The surface this binder covers is almost entirely helical: a hydrophobic patch of alanines and leucines, bordered by acidic and small polar side chains. It belongs to a target known as Coil containing protein, and the sequence shown may be a single domain of it.

Target sequence: MATEIKGESMIKVDLQKAKALAHGVRRAKRTEKFAPLDIKATIPGEAVEAENQRQVIRETDQAAQLLIDDAVDVDELKQTLNSL

The binder is a nanobody of 125 residues, starting from this sequence: EVQLVESGGGLVQPGGSLRLSCAASGFTFIVAFLYWVRQAPGKGLEWVSEIIAFTGRTKYPQSVRGRFTISRDNAKNTLYLQMNSLRPEDTAVYYCAKLKDILKYTYPTPDDLVRGQGTLVTVSS

Predicted starting complex, target first:
Amino acid sequence: MATEIKGESMIKVDLQKAKALAHGVRRAKRTEKFAPLDIKATIPGEAVEAENQRQVIRETDQAAQLLIDDAVDVDELKQTLNSL
Amino acid sequence: EVQLVESGGGLVQPGGSLRLSCAASGFTFIVAFLYWVRQAPGKGLEWVSEIIAFTGRTKYPQSVRGRFTISRDNAKNTLYLQMNSLRPEDTAVYYCAKLKDILKYTYPTPDDLVRGQGTLVTVSS
């Protein structure tokens, strides 16, 4: 039946929608974490540590992006986001 | 420089338990993909468990599921393996390992991992 076919497509679309929302949350959390470090980066004596912390955030964001793209269900998405 | 130092191996009777530890340094631990792998005498490397440090997500092959538990302490840069209900076939050198390139995390080969020196676990009567 056409409805069941659409149902299966909607299940896969729901996961893809969930991934898109997860990326939005990921990017928002990254921006939030960078904001105080952007200020510290303008302060002599704090700039080197601020950039080191920014690099850790970039690496974590890259790993989270990979895990979101490869998630097989919503529970994996939640686990990644809850760790950010 | 990446360093991984395993400890906690030893001789144990079948049905017994051991807890392995791995002290890690030289990399950003919280973003690491971490593993225990083992090599039985005369055999190749066998994946035993995986943990993603920042999420805590774990995976196990069927051979150890329900008996082995991987965990980590991000504050101490330390990886653990709790091994329960040990069997003679669990006898092996156990290695703590780190994935070199996170793009390989799905099916890493031995060359994709940095390993420590290993710790010997012997399960025998």

Numbering is sequential along each chain and follows no antibody scheme. All structures and binding effects here are computed rather than measured, and may be mistaken.

At the start, the binder's CDR1 loop sets Thr28 against target Val56, Val31 against target Glu59 and Thr60, and Phe33 against target Leu67. CDR2 contributes Ile52, Phe54 and Arg57, and CDR3 adds Ile102 and Tyr105. Every mutation is made in the binder and judged against the baseline, the best design so far.

## Mutant 1: p.Arg57His

Can p.Arg57His be regarded as beneficial for engagement of the target?

Prediction: No, it is detrimental. In CDR2, Arg57 lies against target Glu76 and Gln79 and forms a salt bridge with the glutamate. Histidine is shorter and mostly neutral, so it probably cannot keep that pairing, though the mutant has no reliable pose to confirm this. The starting design remains the baseline.

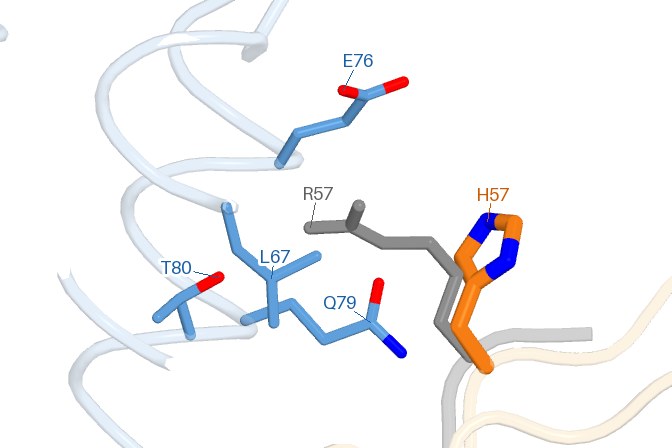
The p.Arg57His site, with the old side chain in gray, the new one in orange, and target Leu67, Glu76, Gln79 and Thr80 in blue. Only one of the repeated predictions is pictured each time, with dashes for its possible hydrogen bonds; the text goes by what most predictions agree on, which may be fewer bonds.

## Mutant 2: p.Val31Phe

Is binding to the target diminished in the p.Val31Phe mutant?

Prediction: Yes, diminished. Val31 in CDR1 rests on target Glu59 and Thr60. The mutant cannot be placed with confidence, but a plausible reading is that an aromatic ring is too bulky so close to the helix. The baseline stands.

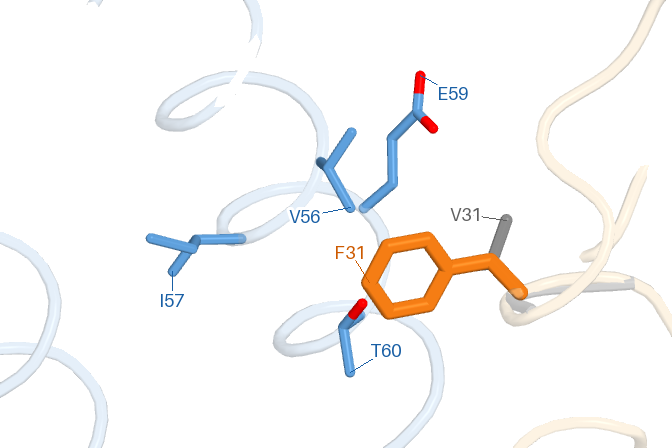
The p.Val31Phe mutant laid onto the baseline pose, near target Val56, Glu59 and Thr60.

## Mutant 3: p.Arg57Gly

What does p.Arg57Gly do to complex formation?

Prediction: Complex formation is disfavoured. Glycine has no side chain to offer target Glu76 and Gln79, and it may also loosen CDR2. No dependable pose emerges, and Arg57 stays.

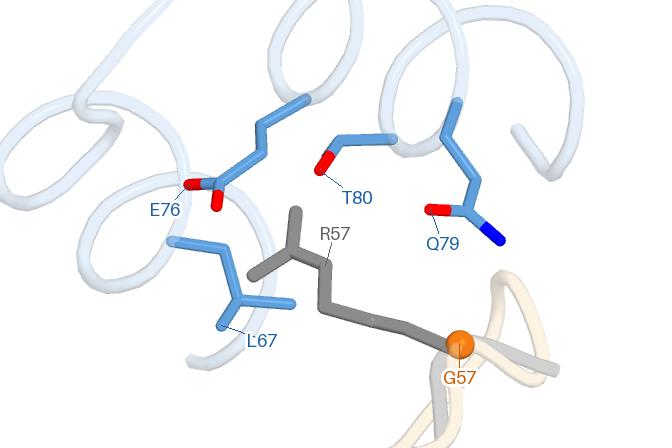
The p.Arg57Gly mutant laid onto the baseline pose, near target Glu76 and Gln79.

## Mutant 4: p.Arg57Gln

Does the p.Arg57Gln mutant outperform the baseline at binding?

Prediction: No, it underperforms. Glutamine is fairly long and can form hydrogen bonds, but lacks the charge for a salt bridge to target Glu76. Its placement is uncertain, so this explanation is an inference. The mutation is dropped.

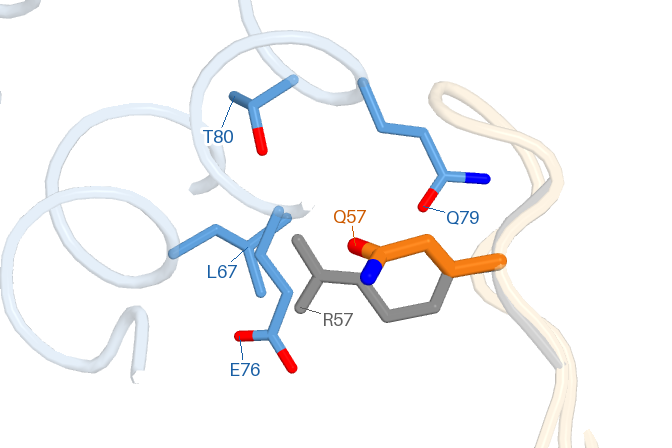
The p.Arg57Gln mutant superimposed on the baseline pose, with target Glu76 and Gln79.

## Mutant 5: p.Val31Arg

If p.Val31Arg were the only difference from the baseline, would binding remain the same?

Prediction: No, it would decrease. Valine touches target Glu59, so a positive charge might seem welcome, yet the mutant finds no convincing pose. As with phenylalanine, size may be the obstacle. The baseline is unchanged.

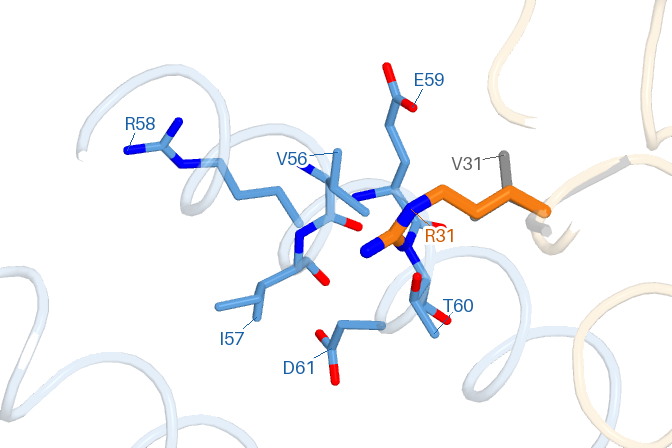
The p.Val31Arg mutant laid onto the baseline pose, beside target residues Val56 through Asp61.

## Mutant 6: p.Arg57Asn

True or false: would the p.Arg57Asn mutant outperform the baseline in binding?

Prediction: False, it would underperform. Asparagine is neutral and much shorter than arginine, and presumably falls short of target Glu76. Its pose is too uncertain to yield contacts, and the baseline keeps Arg57.

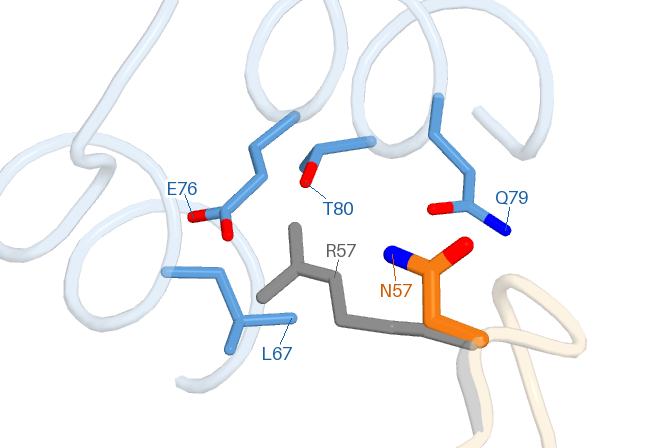
The p.Arg57Asn mutant superimposed on the baseline pose, with target Glu76 and Gln79.

## Mutant 7: p.Val31Ala

Can p.Val31Ala be regarded as beneficial for engaging the target?

Prediction: Yes, it is highly beneficial. Valine contacts both Glu59 and Thr60 of the target, whereas alanine contacts only Glu59. Losing a contact does not itself explain a gain. The branched valine may crowd the helix where a lone methyl group fits, which would also account for phenylalanine and arginine faring poorly. This mutant becomes the baseline.

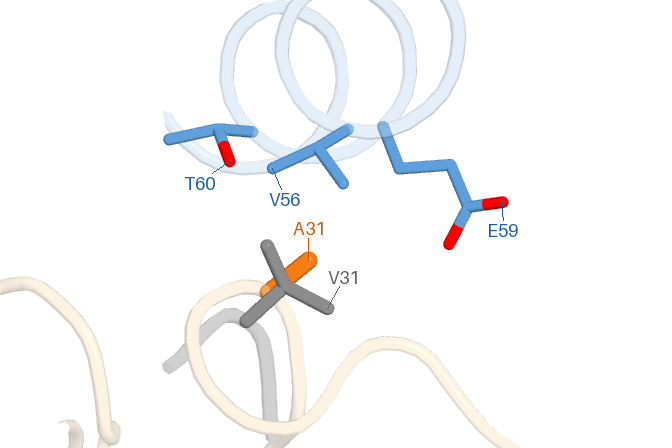
The p.Val31Ala site, with target Val56, Glu59 and Thr60.

## Mutant 8: p.Tyr105Phe

Is binding diminished in the p.Tyr105Phe mutant?

Prediction: Yes, greatly diminished. In CDR3, Tyr105 leans on target Leu66 and Asp70 and forms a hydrogen bond to the aspartate. Phenylalanine preserves the packing but loses the bond. Since the two residues differ only by a hydroxyl, that bond appears to matter a great deal. Tyr105 stays.

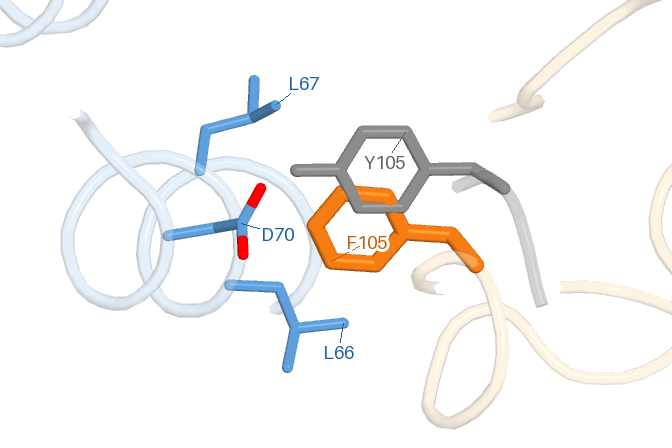
The p.Tyr105Phe site, with target Leu66, Leu67 and Asp70.

## Mutant 9: p.Phe54Tyr

How does p.Phe54Tyr affect complex formation?

Prediction: Complex formation is disfavoured. Phe54 in CDR2 nestles among target Thr60, Ala64, Ser83 and Leu84, its backbone hydrogen-bonded to Ser83. Tyrosine keeps Thr60 and Ser83, bonding to the serine's backbone, but loses Ala64 and Leu84, while binder Ala31 picks up target Thr60. The added hydroxyl seems to draw the ring away from its nonpolar partners. The baseline stands.

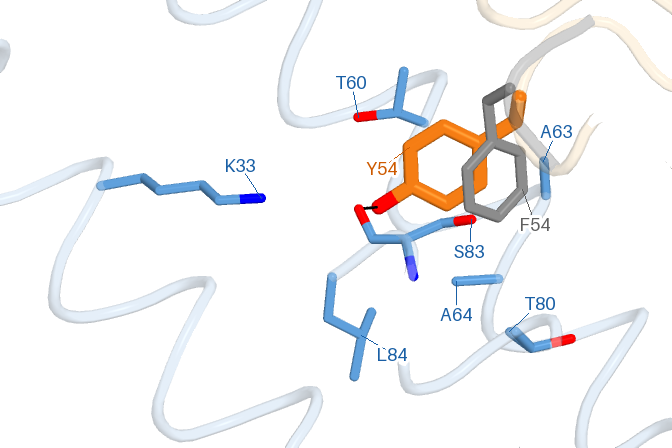
The p.Phe54Tyr site, with target Thr60, Ala64, Ser83 and Leu84.

## Mutant 10: p.Arg57Ser

Does the p.Arg57Ser mutant bind better than the baseline?

Prediction: No, it underperforms. Arginine pairs with target Glu76 and rests against Gln79, whereas serine only grazes Gln79. A small polar group apparently replaces neither the reach nor the charge, so Arg57 is retained.

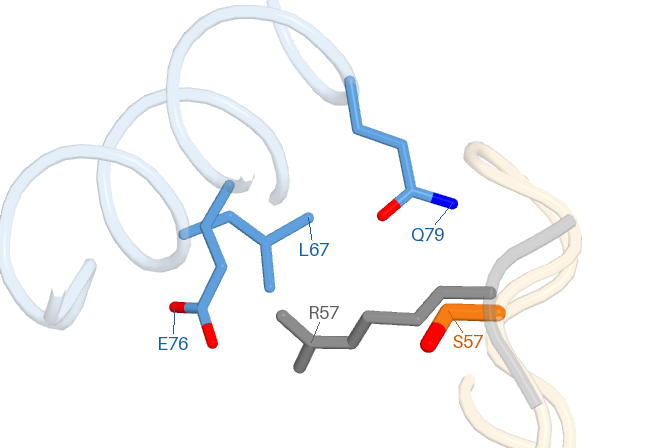
The p.Arg57Ser site, with target Leu67, Glu76 and Gln79.

## Mutant 11: p.Arg57Leu

With p.Arg57Leu as the only change to the baseline, would binding remain the same?

Prediction: No, it would decrease sharply. Leucine still lies against target Gln79, but the salt bridge to Glu76 is gone. This suggests that packing alone is not enough at this polar edge of the site. The mutation is set aside.

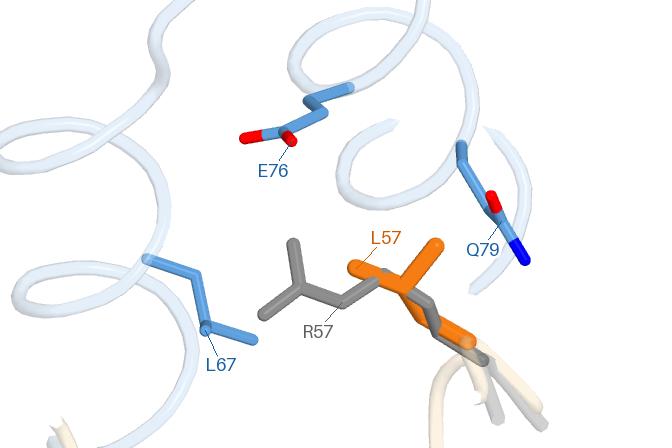
The p.Arg57Leu site, with target Leu67, Glu76 and Gln79.

## Mutant 12: p.Ile102Trp

True or false: would the p.Ile102Trp mutant outperform the baseline?

Prediction: False, it would underperform by a wide margin. Ile102 in CDR3 makes a compact hydrophobic contact with target Ala63 and Leu66. Tryptophan is probably too large for that space, although there is no trustworthy pose to inspect. Ile102 stays.

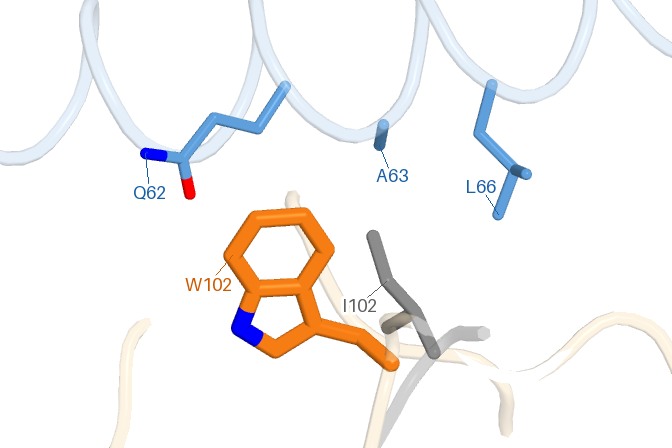
The p.Ile102Trp mutant laid onto the baseline pose, near target Gln62, Ala63 and Leu66.

## Mutant 13: p.Ile102Tyr

Is p.Ile102Tyr beneficial for engagement of the target?

Prediction: No, it is detrimental. Tyrosine gives up isoleucine's seat on target Ala63 and Leu66 and merely brushes Gln62 and Leu66. Binder Phe33 gains contact with target Ala63 and Leu66, but binder Tyr105 loses its hydrogen bond to target Asp70. A poor fit at one position thus seems to disturb its loop neighbours. The baseline is kept.

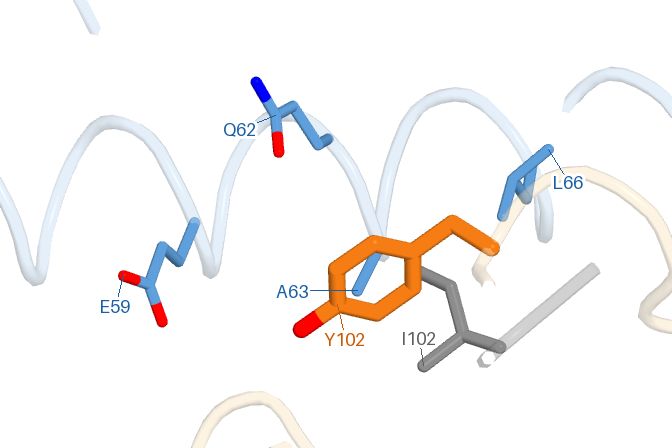
The p.Ile102Tyr site, with target Glu59, Gln62, Ala63 and Leu66.

## Mutant 14: p.Ile52Thr

Is binding to the target diminished in the p.Ile52Thr mutant?

Prediction: No, it is essentially undiminished. Ile52 in CDR2 presses on target Leu67, which the smaller threonine hardly reaches. Binder Phe33 and Arg57 gain packing against target Leu66 and Glu76 respectively, while binder Thr28 leaves target Val56. These shifts may cancel out. With no clear gain, the baseline keeps Ile52.

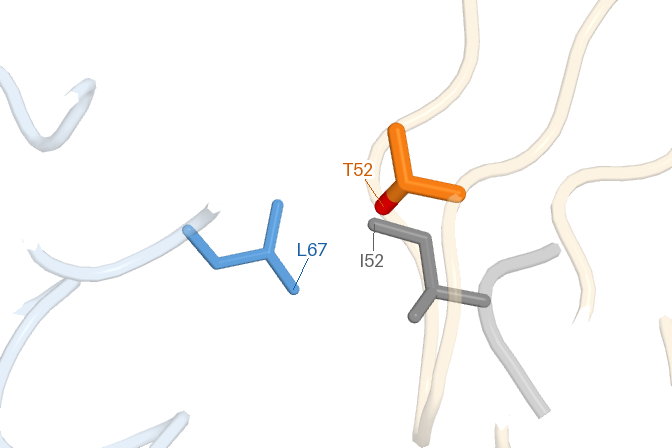
The p.Ile52Thr site, with target Leu67.

## Mutant 15: p.Ile102Glu

What is the effect of p.Ile102Glu on complex formation?

Prediction: Complex formation is strongly disfavoured. Isoleucine's hold on target Ala63 and Leu66 is lost, and the binder adopts a different pose in which glutamate only skims target Thr60 and Ala63. A negative charge is likely unwelcome on a hydrophobic patch with acidic borders. The mutation is not carried forward.

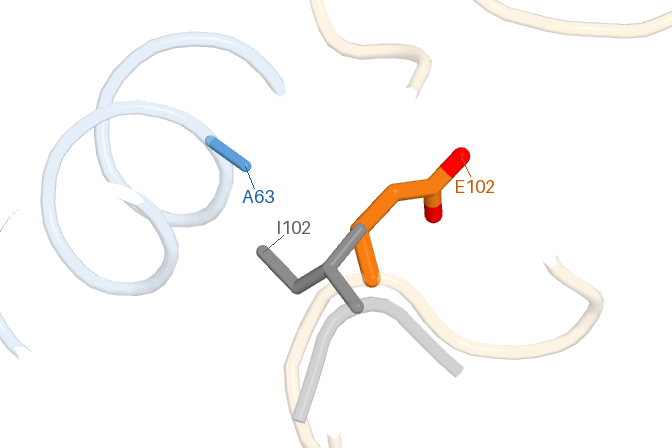
The p.Ile102Glu site, with the baseline binder laid onto the mutant's pose beside target Ala63.

## Mutant 16: p.Thr106Lys

Does the p.Thr106Lys mutant outperform the baseline at binding?

Prediction: Yes, it outperforms. Thr106 in CDR3 has no lasting contact with the target. Lysine reaches target Asp70, lies against it and forms a salt bridge. The gain plausibly comes from giving the aspartate a positive partner while binder Tyr105 keeps its hydrogen bond. The new baseline carries Ala31 and Lys106.

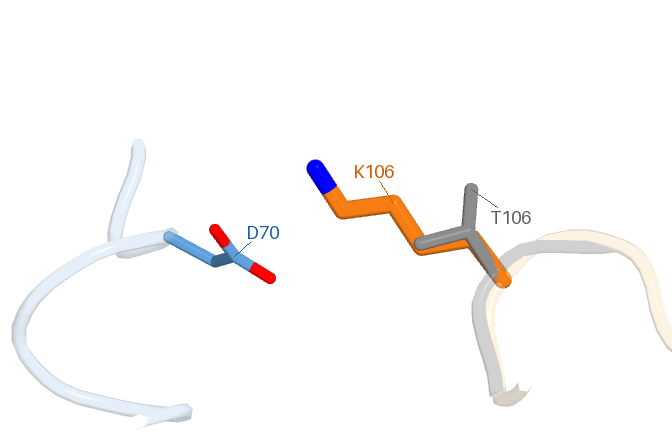
The p.Thr106Lys site, with target Asp70.

## Mutant 17: p.Tyr105Arg

If p.Tyr105Arg were the only difference from this baseline, would binding remain the same?

Prediction: No, it would decrease. Tyrosine here covers target Leu66, Leu67 and Asp70, with a hydrogen bond to Asp70. Arginine keeps Leu66 and makes a salt bridge to Asp70, but loses Leu67. With binder Lys106 already paired to that aspartate, another charge may not repay the loss of the ring and its hydroxyl. Tyr105 stays.

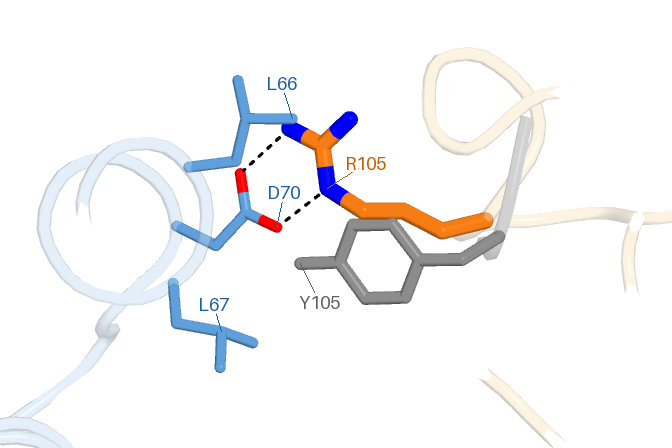
The p.Tyr105Arg site, with target Leu66, Leu67 and Asp70.

## Mutant 18: p.Phe54Leu

True or false: would the p.Phe54Leu mutant outperform the baseline in binding?

Prediction: True, it would outperform it. Like phenylalanine, leucine touches target Thr60, Ala64, Ser83 and Leu84. It also makes the backbone hydrogen bond to Ser83, seen earlier but absent from the current baseline, and binder Thr55 now meets target Thr80. A smaller hydrophobic side chain may let CDR2 settle closer. The mutation is kept.

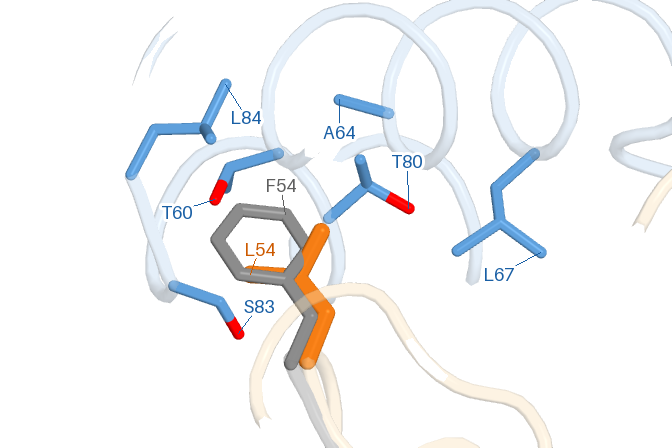
The p.Phe54Leu site, with target Thr60, Ala64, Thr80, Ser83 and Leu84.

## What does this target want from a binder?

The best design overall combines p.Val31Ala, p.Thr106Lys and p.Phe54Leu. It is predicted to bind far better than the start, and its interface is modelled with confidence.

Final sequence: EVQLVESGGGLVQPGGSLRLSCAASGFTFIAAFLYWVRQAPGKGLEWVSEIIALTGRTKYPQSVRGRFTISRDNAKNTLYLQMNSLRPEDTAVYYCAKLKDILKYKYPTPDDLVRGQGTLVTVSS

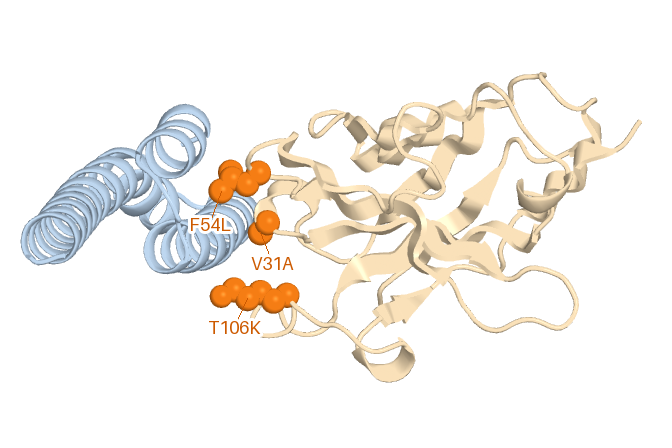
The whole final complex, with the target in pale blue, the binder in pale orange, and binder Ala31, Leu54 and Lys106 as orange spheres.

On the hydrophobic part of the site, the predictions favour medium-sized aliphatic side chains: binder Ile102 against target Ala63 and Leu66, and binder Leu54 against target Ala64 and Leu84. Binder Phe33 and Ile52 cover target Leu67, with threonine tolerated at position 52. Binder position 31, facing target Glu59, does best when small.

At the acidic border, they favour long donors and positive charge. Binder Tyr105 offers its hydroxyl to target Asp70, and binder Lys106 adds a salt bridge. Binder Arg57 outranks every replacement tried. In the final model it rests on target Glu76 and hydrogen-bonds to Gln79 without the earlier salt bridge, so its reach and hydrogen bonding may count alongside its charge.

The predictions argue against bulk at binder position 31, tyrosine at 54, shorter neutral residues at 57, large aromatics or a negative charge at 102, and giving up the tyrosine at 105.